Biochemist: The target is a redoxin domain-containing protein from Alphaproteobacteria: MKNTPALSELLDECRDSTPEWTPVYDAFVAKLRRGAVAENAPKVGERFLDFAIPDALGRYRSLTELVSDGPIVLSFNRGGWCPFCHGELSAWGERVDALAAAGGRFVTITGEVGGRAERLRDLIGPDASILCDIDHGLALSVGLAFHCDADLQQRYRACGLDLADIYGGPGWILPVPATFVIDREQTVRFAFADPDFRVRAEPDDVIAVVAGLG

The starting binder is a nanobody, numbered sequentially along its chain: EVQLLESGGGEVQPGGSLRLSCAASGFTFSDYVYSWYRQAPGKQREWVSTIALDGFPFYAESVKGRFTISRDNAKNTLYLQMSSLRAEDTAVYYCARRPAFDLWGGSIYYKVWGQGTLVTVKP

Predicted complex (target, then binder):
């Protein structure tokens, strides 16, 4: 448990396993950077946008309710189909007890439909807080969403990944994966939102921020 | 037992050709994506080519137009046809198996390597 590899090591392995995707991903990440995607995502010191969205069991959950007992780690992800998100959520699953000991709670947001959001419990744990971002509306509202270009769509379809089916919406929209710490006053205390979805905040670094809010 | 065995390496003159093979056993060959990698002495392993389940090929820029990857699902064998060889192509070549993407991303973390076969392009 204490010798669990850093998330970056796991994600490097994932990258090394999918090298044929690197030119495609590098090109579209460069396009996202030129378009300033995620530049207006929430920053440390800002109030996080109020929301009420359903959890994976269909019950609406508000940000006010979610932070009422302490800070949360709010994680936007692409879904369990994505190996980088799978690795990230697995790494959080190994650390939810440490996060709770630091006074926080892990909350994840996916656009997946058709029962796919519930499968994330296999990665995070049976008590996982999983929210469903209908048509990526929240991700769009906080500056994290983008439309997949035709090259990426073609490559995903060729692999059998139909994001319209996975997300249930008409478009090929993805969030930039992001990690925030939001305190009881709904103030952002940590923010990580890199257009390169292959890079994620280290859970142990995020937990240290939560512990410092004590 | 899962195994990948490369063959076909050897010594060749510049401009020459070689065909590498990677024979697979112990699993259902057609269920996987395959890649070739290479490692020159003192350098990090680099990606060369990947072939998808449906046979669609991908190539590193340094080999595009000179190398052809293929798979024969009936013979459980992956190939790399190399032509117009250059001194910088000298390396140990490895085949690798990885799962295809599925609707559950965890499987991608289980890559399997072959033992390698040496290709030497004489100056």
């Amino acid at each position: 448990m204490k010798n669990t590899p850093a998330l970056s090591e796991l994600l490097d392995e994932c990258r090394d396993s999918t090298p044929e995707w690197t030119p495609v991903y590098d090109a579209f990440v460069a396009k996202l950077r030129r378009g300033a995607v995620a530049e207006n995502a929430p920053k440390v010191g800002e109030r996080f946008l109020d929301f009420a969205i359903p959890d994976a069991l269909g019950r609406y959950r508000s940000l006010t309710e979610l932070v009422s007992d302490g800070p949360i780690v709010l994680s936007f992800n692409r879904g369990g189909w994505c190996p980088f998100c799978h690795g990230e959520l697995s790494a959080w699953g190994e650390r939810v007890d440490a996060l709770a000991a630091a006074g926080g709670r892990f909350v994840t947001i996916t656009g997946e439909v058709g029962g796919r959001a519930e499968r994330l419990r296999d990665l995070i744990g049976p008590d996982a807080s999983i929210l469903c971002d209908i048509d990526h509306g929240l991700a769009l509202s906080v500056g994290l969403a983008f439309h997949c270009d035709a090259d990426l769509q073609q490559r995903y379809r060729a692999c059998g990944l139909d994001l319209a089916d996975i997300y249930g919406g008409p478009g090929w929209i993805l969030p930039v994966p992001a990690t925030f710490v939001i305190d009881r006053e709904q103030t952002v205390r940590f923010a990580f939102a890199d257009p390169d979805f292959r890079v994620r905040a280290e859970p142990d670094d995020v937990i240290a921020v939560v512990a410092g809010l004590g | 037992e899962v195994q990948l065995l490369e063959s076909g390496g050897g010594e060749v003159q510049p401009g020459g050709s070689l065909r590498l093979s990677c024979a697979a056993s112990g699993f259902t060959f057609s269920d996987y994506v395959y890649s070739w990698y290479r490692q020159a002495p003192g350098k990090q392993r680099e990606w060369v080519s990947t072939i998808a389940l449906d046979g669609f090929p991908f190539y590193a820029e340094s080999v595009k137009g000179r190398f052809t990857i293929s798979r024969d699902n009936a013979k459980n064998t992956l190939y790399l046809q190399m032509s117009s060889l250059r001194a910088e192509d000298t390396a140990v070549y490895y085949c690798a198996r990885r799962p295809a993407f599925d609707l559950w991303g965890g499987s991608i973390y289980y890559k399997v390597w072959g033992q390698g076969t040496l290709v030497t392009v004489k100056p």

Structural biologist: Every structure and binding outcome here is a computed prediction, not a measurement.

Biochemist: Does changing the binder's arginine 98 to asparagine and tyrosine 109 to phenylalanine give stronger binding than our reference, the starting design?

Structural biologist: No, it is predicted to be weaker. Both residues lie in CDR3, the third binding loop. Arg98 forms a salt bridge with target Glu20 and a hydrogen bond to the Ser17 backbone, while Tyr109 hydrogen-bonds to the backbone of target Pro83. The candidate cannot be placed reliably, so either substitution or both could be responsible.

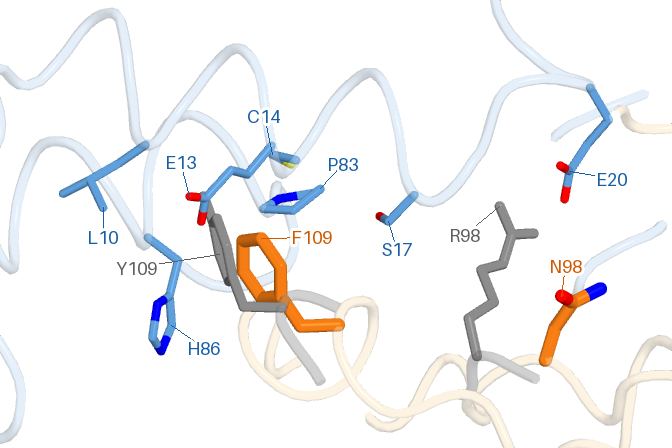
Arginine 98 to asparagine and tyrosine 109 to phenylalanine, with old side chains gray, new ones orange, and target residues including Ser17, Glu20 and Pro83 blue. Here and below, any dashes link polar atoms that lie close in one sampled model; a bond that most other predictions lack is treated as absent in the text.

Biochemist: Does isoleucine 108 to serine make a better binder?

Structural biologist: No, a far poorer one in the prediction. Ile108, also in CDR3, rests against target Thr18 and Pro83, and with serine no dependable binding arrangement emerges. A small polar side chain probably cannot replace that nonpolar packing.

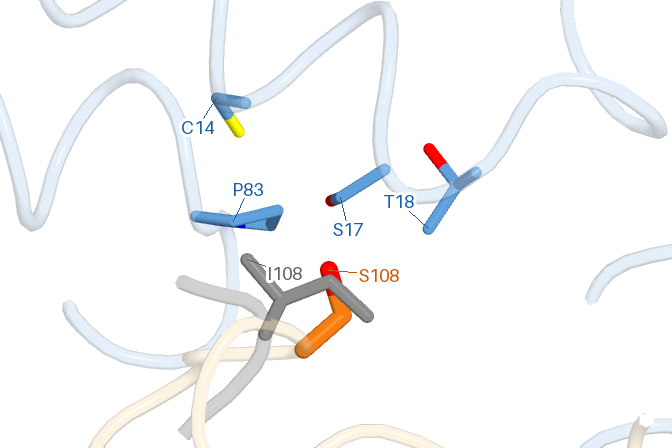
Isoleucine 108 to serine, beside target Thr18 and Pro83.

Biochemist: How would you classify the effect of tryptophan 104 to leucine with isoleucine 108 to proline?

Structural biologist: Predicted binding is decreased. Trp104, in the middle of CDR3, touches target Gly80, His86, Arg119, Leu120 and Leu123, hydrogen-bonding to His86; leucine reaches only Arg119 and Leu123. Proline keeps target Pro83 but loses Thr18, and binder Gly105 loses its backbone hydrogen bond to target Gly80. New contacts from binder Ala52 and Leu53 around target Ala158 apparently cannot compensate.

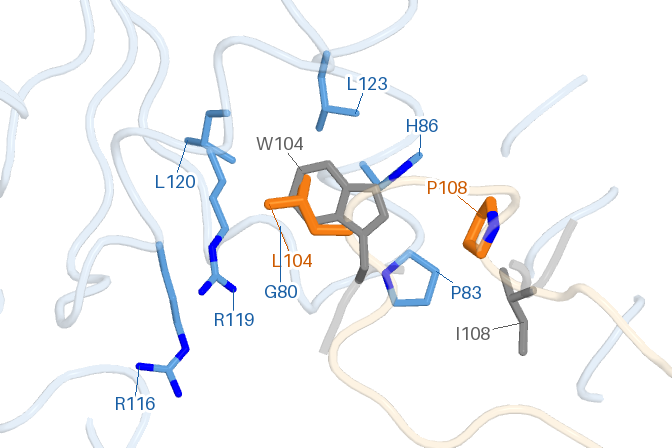
Tryptophan 104 to leucine and isoleucine 108 to proline, with target Pro83, His86, Arg119 and Leu123.

Biochemist: Would phenylalanine 56 to tyrosine with tyrosine 109 to leucine make binding worse or better?

Structural biologist: Better, as modelled, so both enter the reference. Position 56, in CDR2, has no stable target contact before or after. Leu109 lies against target Glu13 and Cys14, giving up the tyrosine's contacts with Leu10 and Pro83, and binder Gly106 loses a hydrogen bond to target His86. These contacts do not explain the gain, and neither substitution can be credited alone.

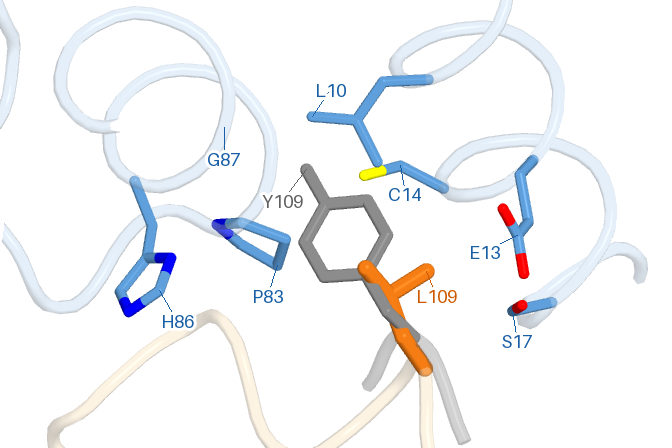
Tyrosine 109 to leucine, near target Leu10, Glu13, Cys14 and Pro83.

Biochemist: What is your verdict on phenylalanine 101 to leucine with tryptophan 104 to glutamine: help, hindrance or neither?

Structural biologist: A large predicted hindrance. Phe101 of CDR3 sits among target Thr18, Trp21, Cys159 and Leu161, while binder Trp104 spans the target patch around His86 and Arg119. The candidate's placement is uncertain; removing both aromatic side chains plausibly costs too much packing.

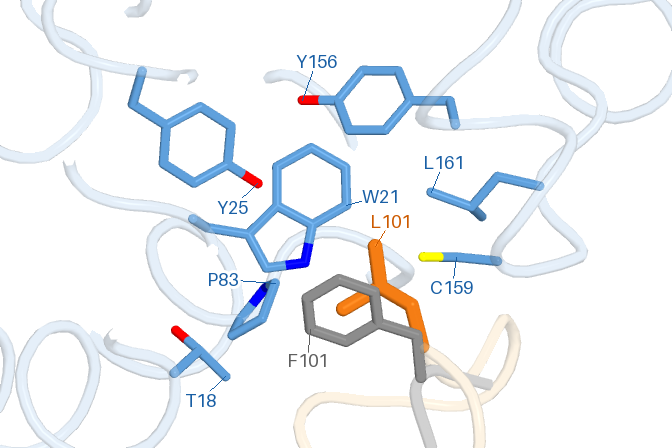
Phenylalanine 101 to leucine, among target Trp21, Cys159 and Leu161.

Biochemist: Is the candidate with leucine 103 to tyrosine and glycine 105 to tyrosine a stronger binder?

Structural biologist: No, it is computed to be much weaker. Position 103 leaves target Ile166 for Gly80, Trp81 and Arg119. Tyr105 touches target His86 but lacks the glycine's backbone bond to Gly80. Binder Trp104 also loses its Gly80 contact and His86 hydrogen bond, suggesting that the added rings displace this part of CDR3.

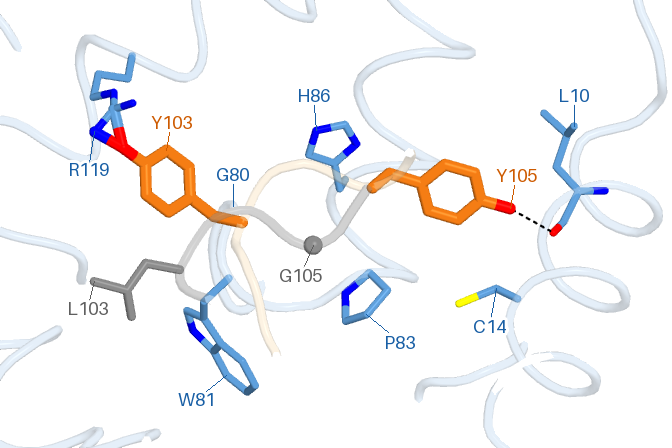
Leucine 103 to tyrosine and glycine 105 to tyrosine, with target Gly80, Trp81, His86 and Arg119.

Biochemist: Do isoleucine 108 to asparagine and leucine 109 to asparagine give a better binder?

Structural biologist: No, a far poorer one is expected, with no trustworthy placement. Ile108 covers target Thr18 and Pro83, and Leu109 covers target Glu13 and Cys14. Amides are costly to bury without hydrogen-bond partners, which may be the trouble.

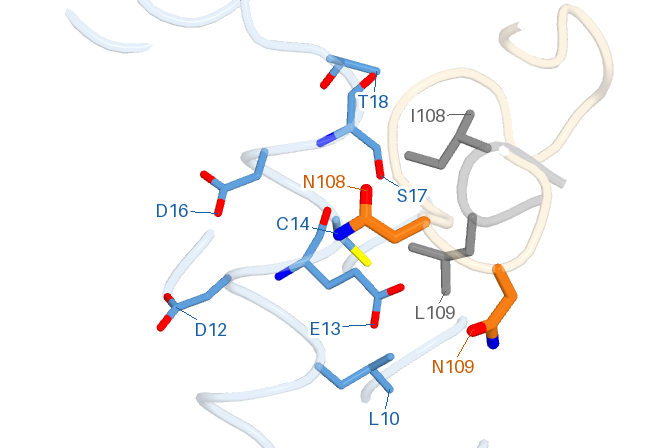
Isoleucine 108 to asparagine and leucine 109 to asparagine, overlaid on the reference pose near target Glu13, Cys14 and Thr18.

Biochemist: With leucine 103 to aspartate, is binding increased, decreased or unchanged?

Structural biologist: Increased in the prediction, and Asp103 joins the reference. The leucine touches target Ile166, whereas the aspartate forms salt bridges with target Arg116 and Arg119. Binder Trp104 also gains contact with target Asp122. Matching a negative charge to that positive patch is the likely benefit.

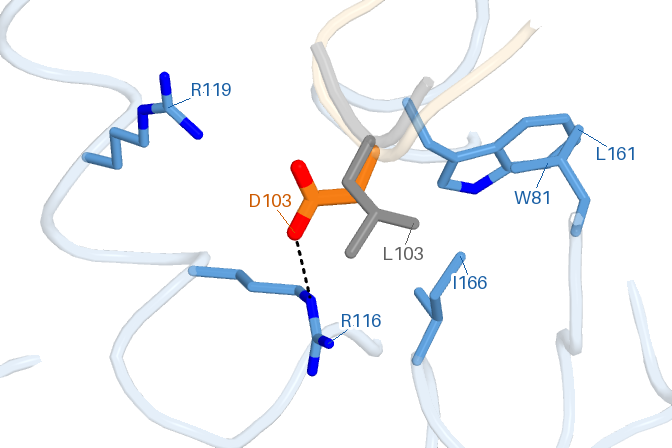
Leucine 103 to aspartate, with target Arg116, Arg119 and Ile166.

Biochemist: Would aspartate 54 to methionine with phenylalanine 58 to glutamate be worse or better?

Structural biologist: Far worse, by prediction. In CDR2, Asp54 only grazes target Ala158, and Phe58 lies against target Glu20. A glutamate there could repel Glu20, but the candidate has no reliable pose, and the methionine may contribute too.

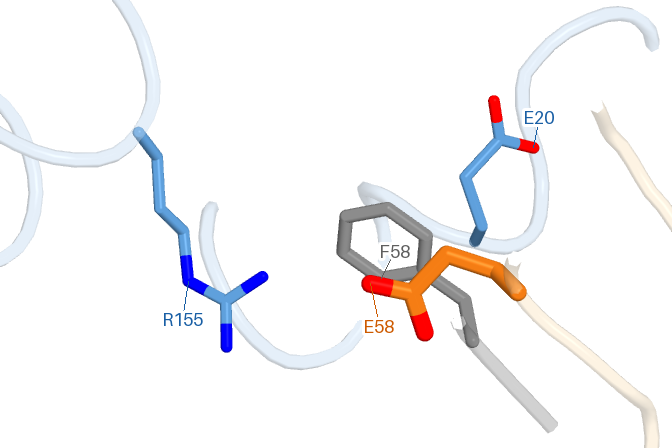
Phenylalanine 58 to glutamate, near target Glu20 and Arg155.

Biochemist: Is arginine 98 to asparagine, on its own, a help or a hindrance?

Structural biologist: A predicted hindrance. Arg98 engages target Ser17, Thr18 and Glu20, while the shorter, neutral asparagine makes no lasting contact. Binder Ala52 and Leu53 pick up target Ala158, but that seems insufficient to replace the salt bridge and hydrogen bond.

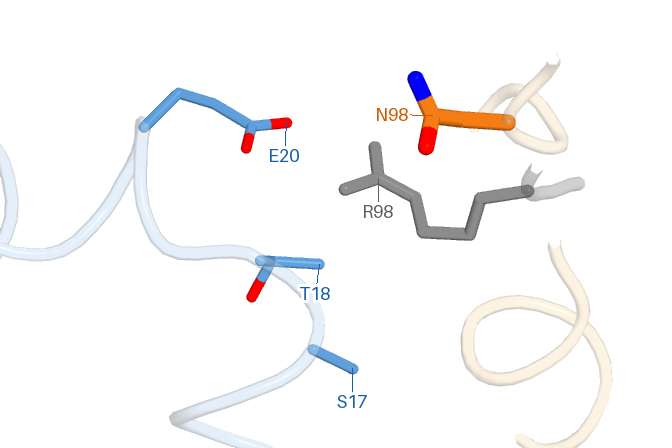
Arginine 98 to asparagine, with target Ser17, Thr18 and Glu20.

Biochemist: Does phenylalanine 101 to tryptophan with isoleucine 108 to glutamine bind more strongly than the reference?

Structural biologist: No, modelled binding is weaker. Trp101 trades target Thr18 and Trp21 for Trp81 and Tyr156, adding a backbone hydrogen bond with Cys159. Gln108 keeps only target Pro83, and binder Arg98 loses target Ser17 and Thr18. Loosening around Thr18 may outweigh the gains, though either substitution could cause it.

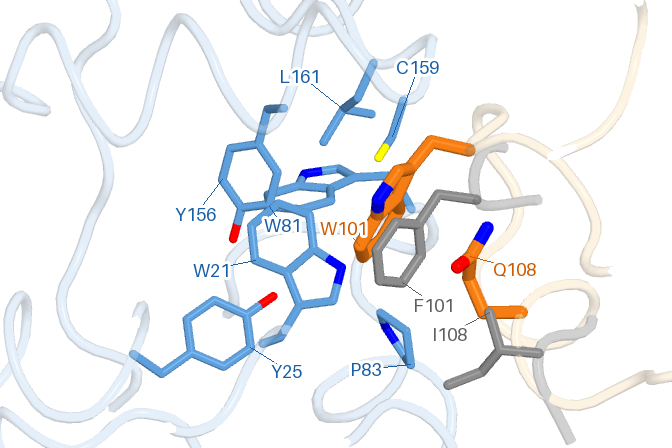
Phenylalanine 101 to tryptophan and isoleucine 108 to glutamine, with target Trp21, Trp81, Pro83 and Cys159.

Biochemist: Is the glycine 105 to leucine version a better binder?

Structural biologist: No, it is predicted to be far poorer, and its position on the target is unresolved. Gly105 makes a backbone hydrogen bond with target Gly80. That close approach probably depends on glycine's small size or its unusual backbone freedom.

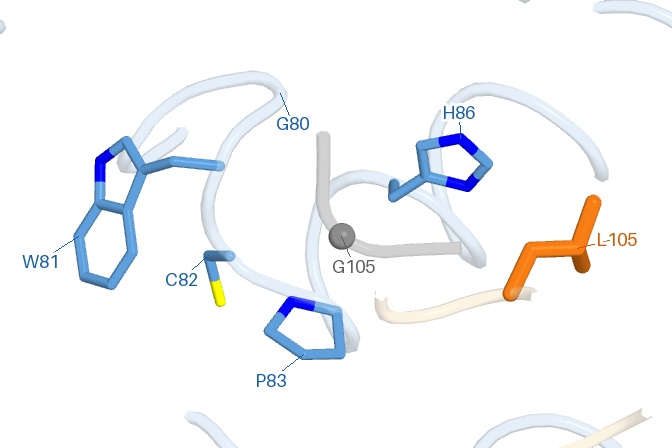
Glycine 105 to leucine, overlaid on the reference pose beside target Gly80, Trp81 and His86.

Biochemist: How do you classify phenylalanine 58 to lysine with arginine 98 to threonine?

Structural biologist: Computed binding is greatly decreased. Both original residues meet target Glu20, one by packing and one by charge. Lysine might seem a suitable partner for glutamate, but no convincing complex emerges, so it apparently cannot make up for losing the ring and the arginine.

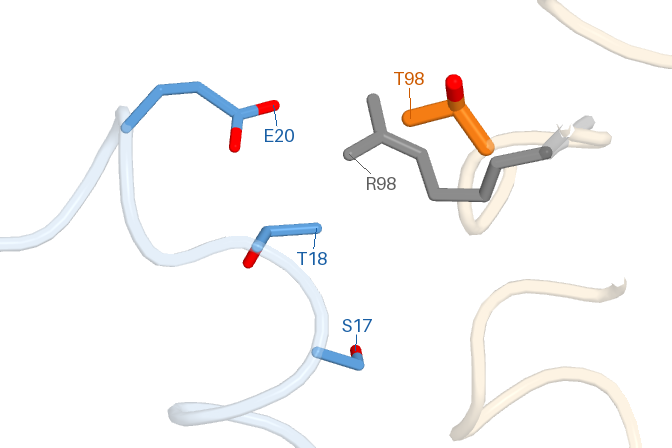
Arginine 98 to threonine, with target Ser17, Thr18 and Glu20.

Biochemist: Would tryptophan 104 to glycine make binding worse or better?

Structural biologist: Much worse in the prediction. The tryptophan contacts target Gly80, His86, Arg119, Asp122 and Leu123; glycine merely brushes Gly80. Losing those contacts with nothing to replace them is the likely cost, perhaps along with a floppier loop.

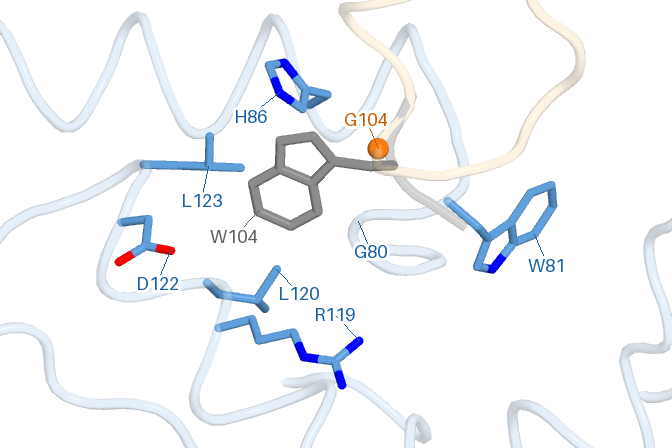
Tryptophan 104 to glycine, with target Gly80, His86, Arg119 and Leu123.

Biochemist: What is your verdict on phenylalanine 101 to tyrosine with glycine 105 to isoleucine?

Structural biologist: A large hindrance, as modelled. Phe101 nestles among target Thr18, Trp21, Pro83, Cys159 and Leu161, and binder Gly105 hydrogen-bonds to the target Gly80 backbone. The candidate's own contacts cannot be assigned with confidence. A hydroxyl may fit poorly in that mostly nonpolar pocket, but the isoleucine could be enough, given what leucine alone does at position 105.

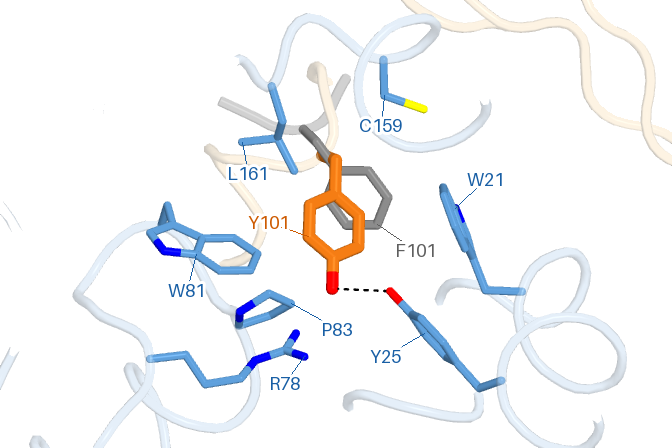
Phenylalanine 101 to tyrosine, among target Trp21, Pro83, Cys159 and Leu161.

Biochemist: Does tryptophan 104 to phenylalanine with glycine 106 to glutamine give a stronger binder than the reference?

Structural biologist: Yes, it is predicted to be stronger, and both are kept. Phe104 retains only target Arg119, while Gln106 settles against target His86, which the glycine scarcely reaches. Binder Tyr37 gains target Pro19, and binder Ala52 and Leu53 gain target Ala158, although binder Arg98, Phe101 and Leu109 shed some packing. The new pair may share the tryptophan's former job, but neither is tested alone.

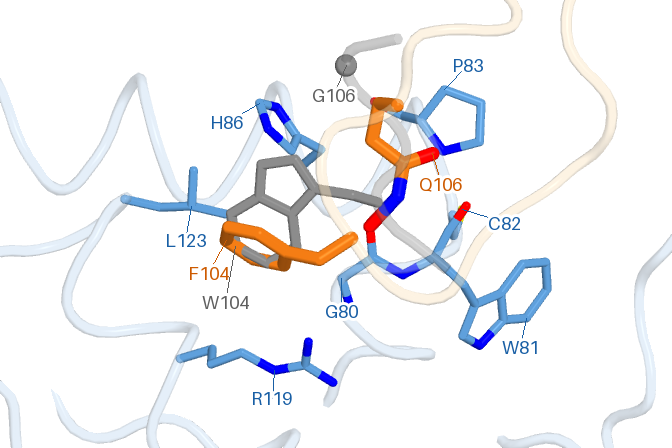
Tryptophan 104 to phenylalanine and glycine 106 to glutamine, with target Gly80, His86, Arg119 and Leu123.

Biochemist: Which design is best overall?

Structural biologist: That last candidate, which is predicted to bind far better than the start. It carries phenylalanine 56 to tyrosine, leucine 103 to aspartate, tryptophan 104 to phenylalanine, glycine 106 to glutamine and tyrosine 109 to leucine.

Its sequence is: EVQLLESGGGEVQPGGSLRLSCAASGFTFSDYVYSWYRQAPGKQREWVSTIALDGYPFYAESVKGRFTISRDNAKNTLYLQMSSLRAEDTAVYYCARRPAFDDFGQSILYKVWGQGTLVTVKP

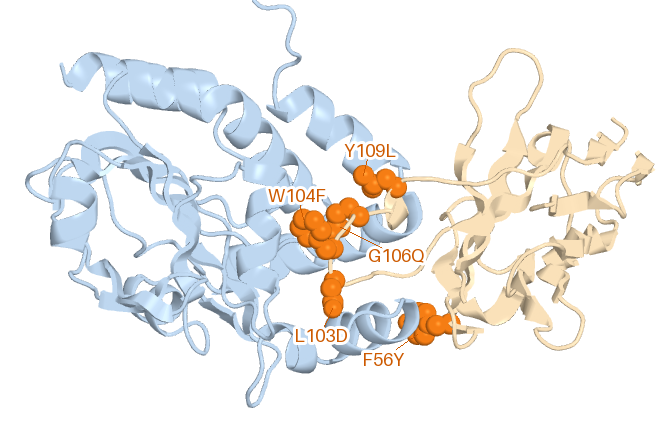
The whole final complex, with the target pale blue, the binder pale orange and the side chains that differ from the start as orange spheres.

Biochemist: What does this target want from a binder?

Structural biologist: The predictions favor a CDR3 that matches two charged sites: arginine at binder position 98 for target Glu20, and aspartate at 103 for target Arg116 and Arg119. They also favor nonpolar packing, with isoleucine at 108 against target Thr18 and Pro83, and phenylalanine at 101 among target Trp21, Cys159 and Leu161, though 101 is never changed alone. Position 104 appears to suit an aromatic ring against target Arg119, and phenylalanine serves when paired with glutamine at 106 beside target His86. Leucine at 109, by target Cys14, is favored together with tyrosine at 56.

The rest of the nanobody widens the interface. In the final model, binder Tyr56 hydrogen-bonds to target Arg155, binder Phe58 lies across target Glu20, Trp21 and Val24, and binder residues 52 to 54 meet target Ala158. The framework residues Tyr37 and Trp47 rest on target Pro19.

The predictions argue against a bulky replacement for glycine at 105, a short neutral residue at 98, a polar one at 108, or stripping the side chain from 104. Either charge at 58 also fares badly, although each comes with a second substitution that may share the blame.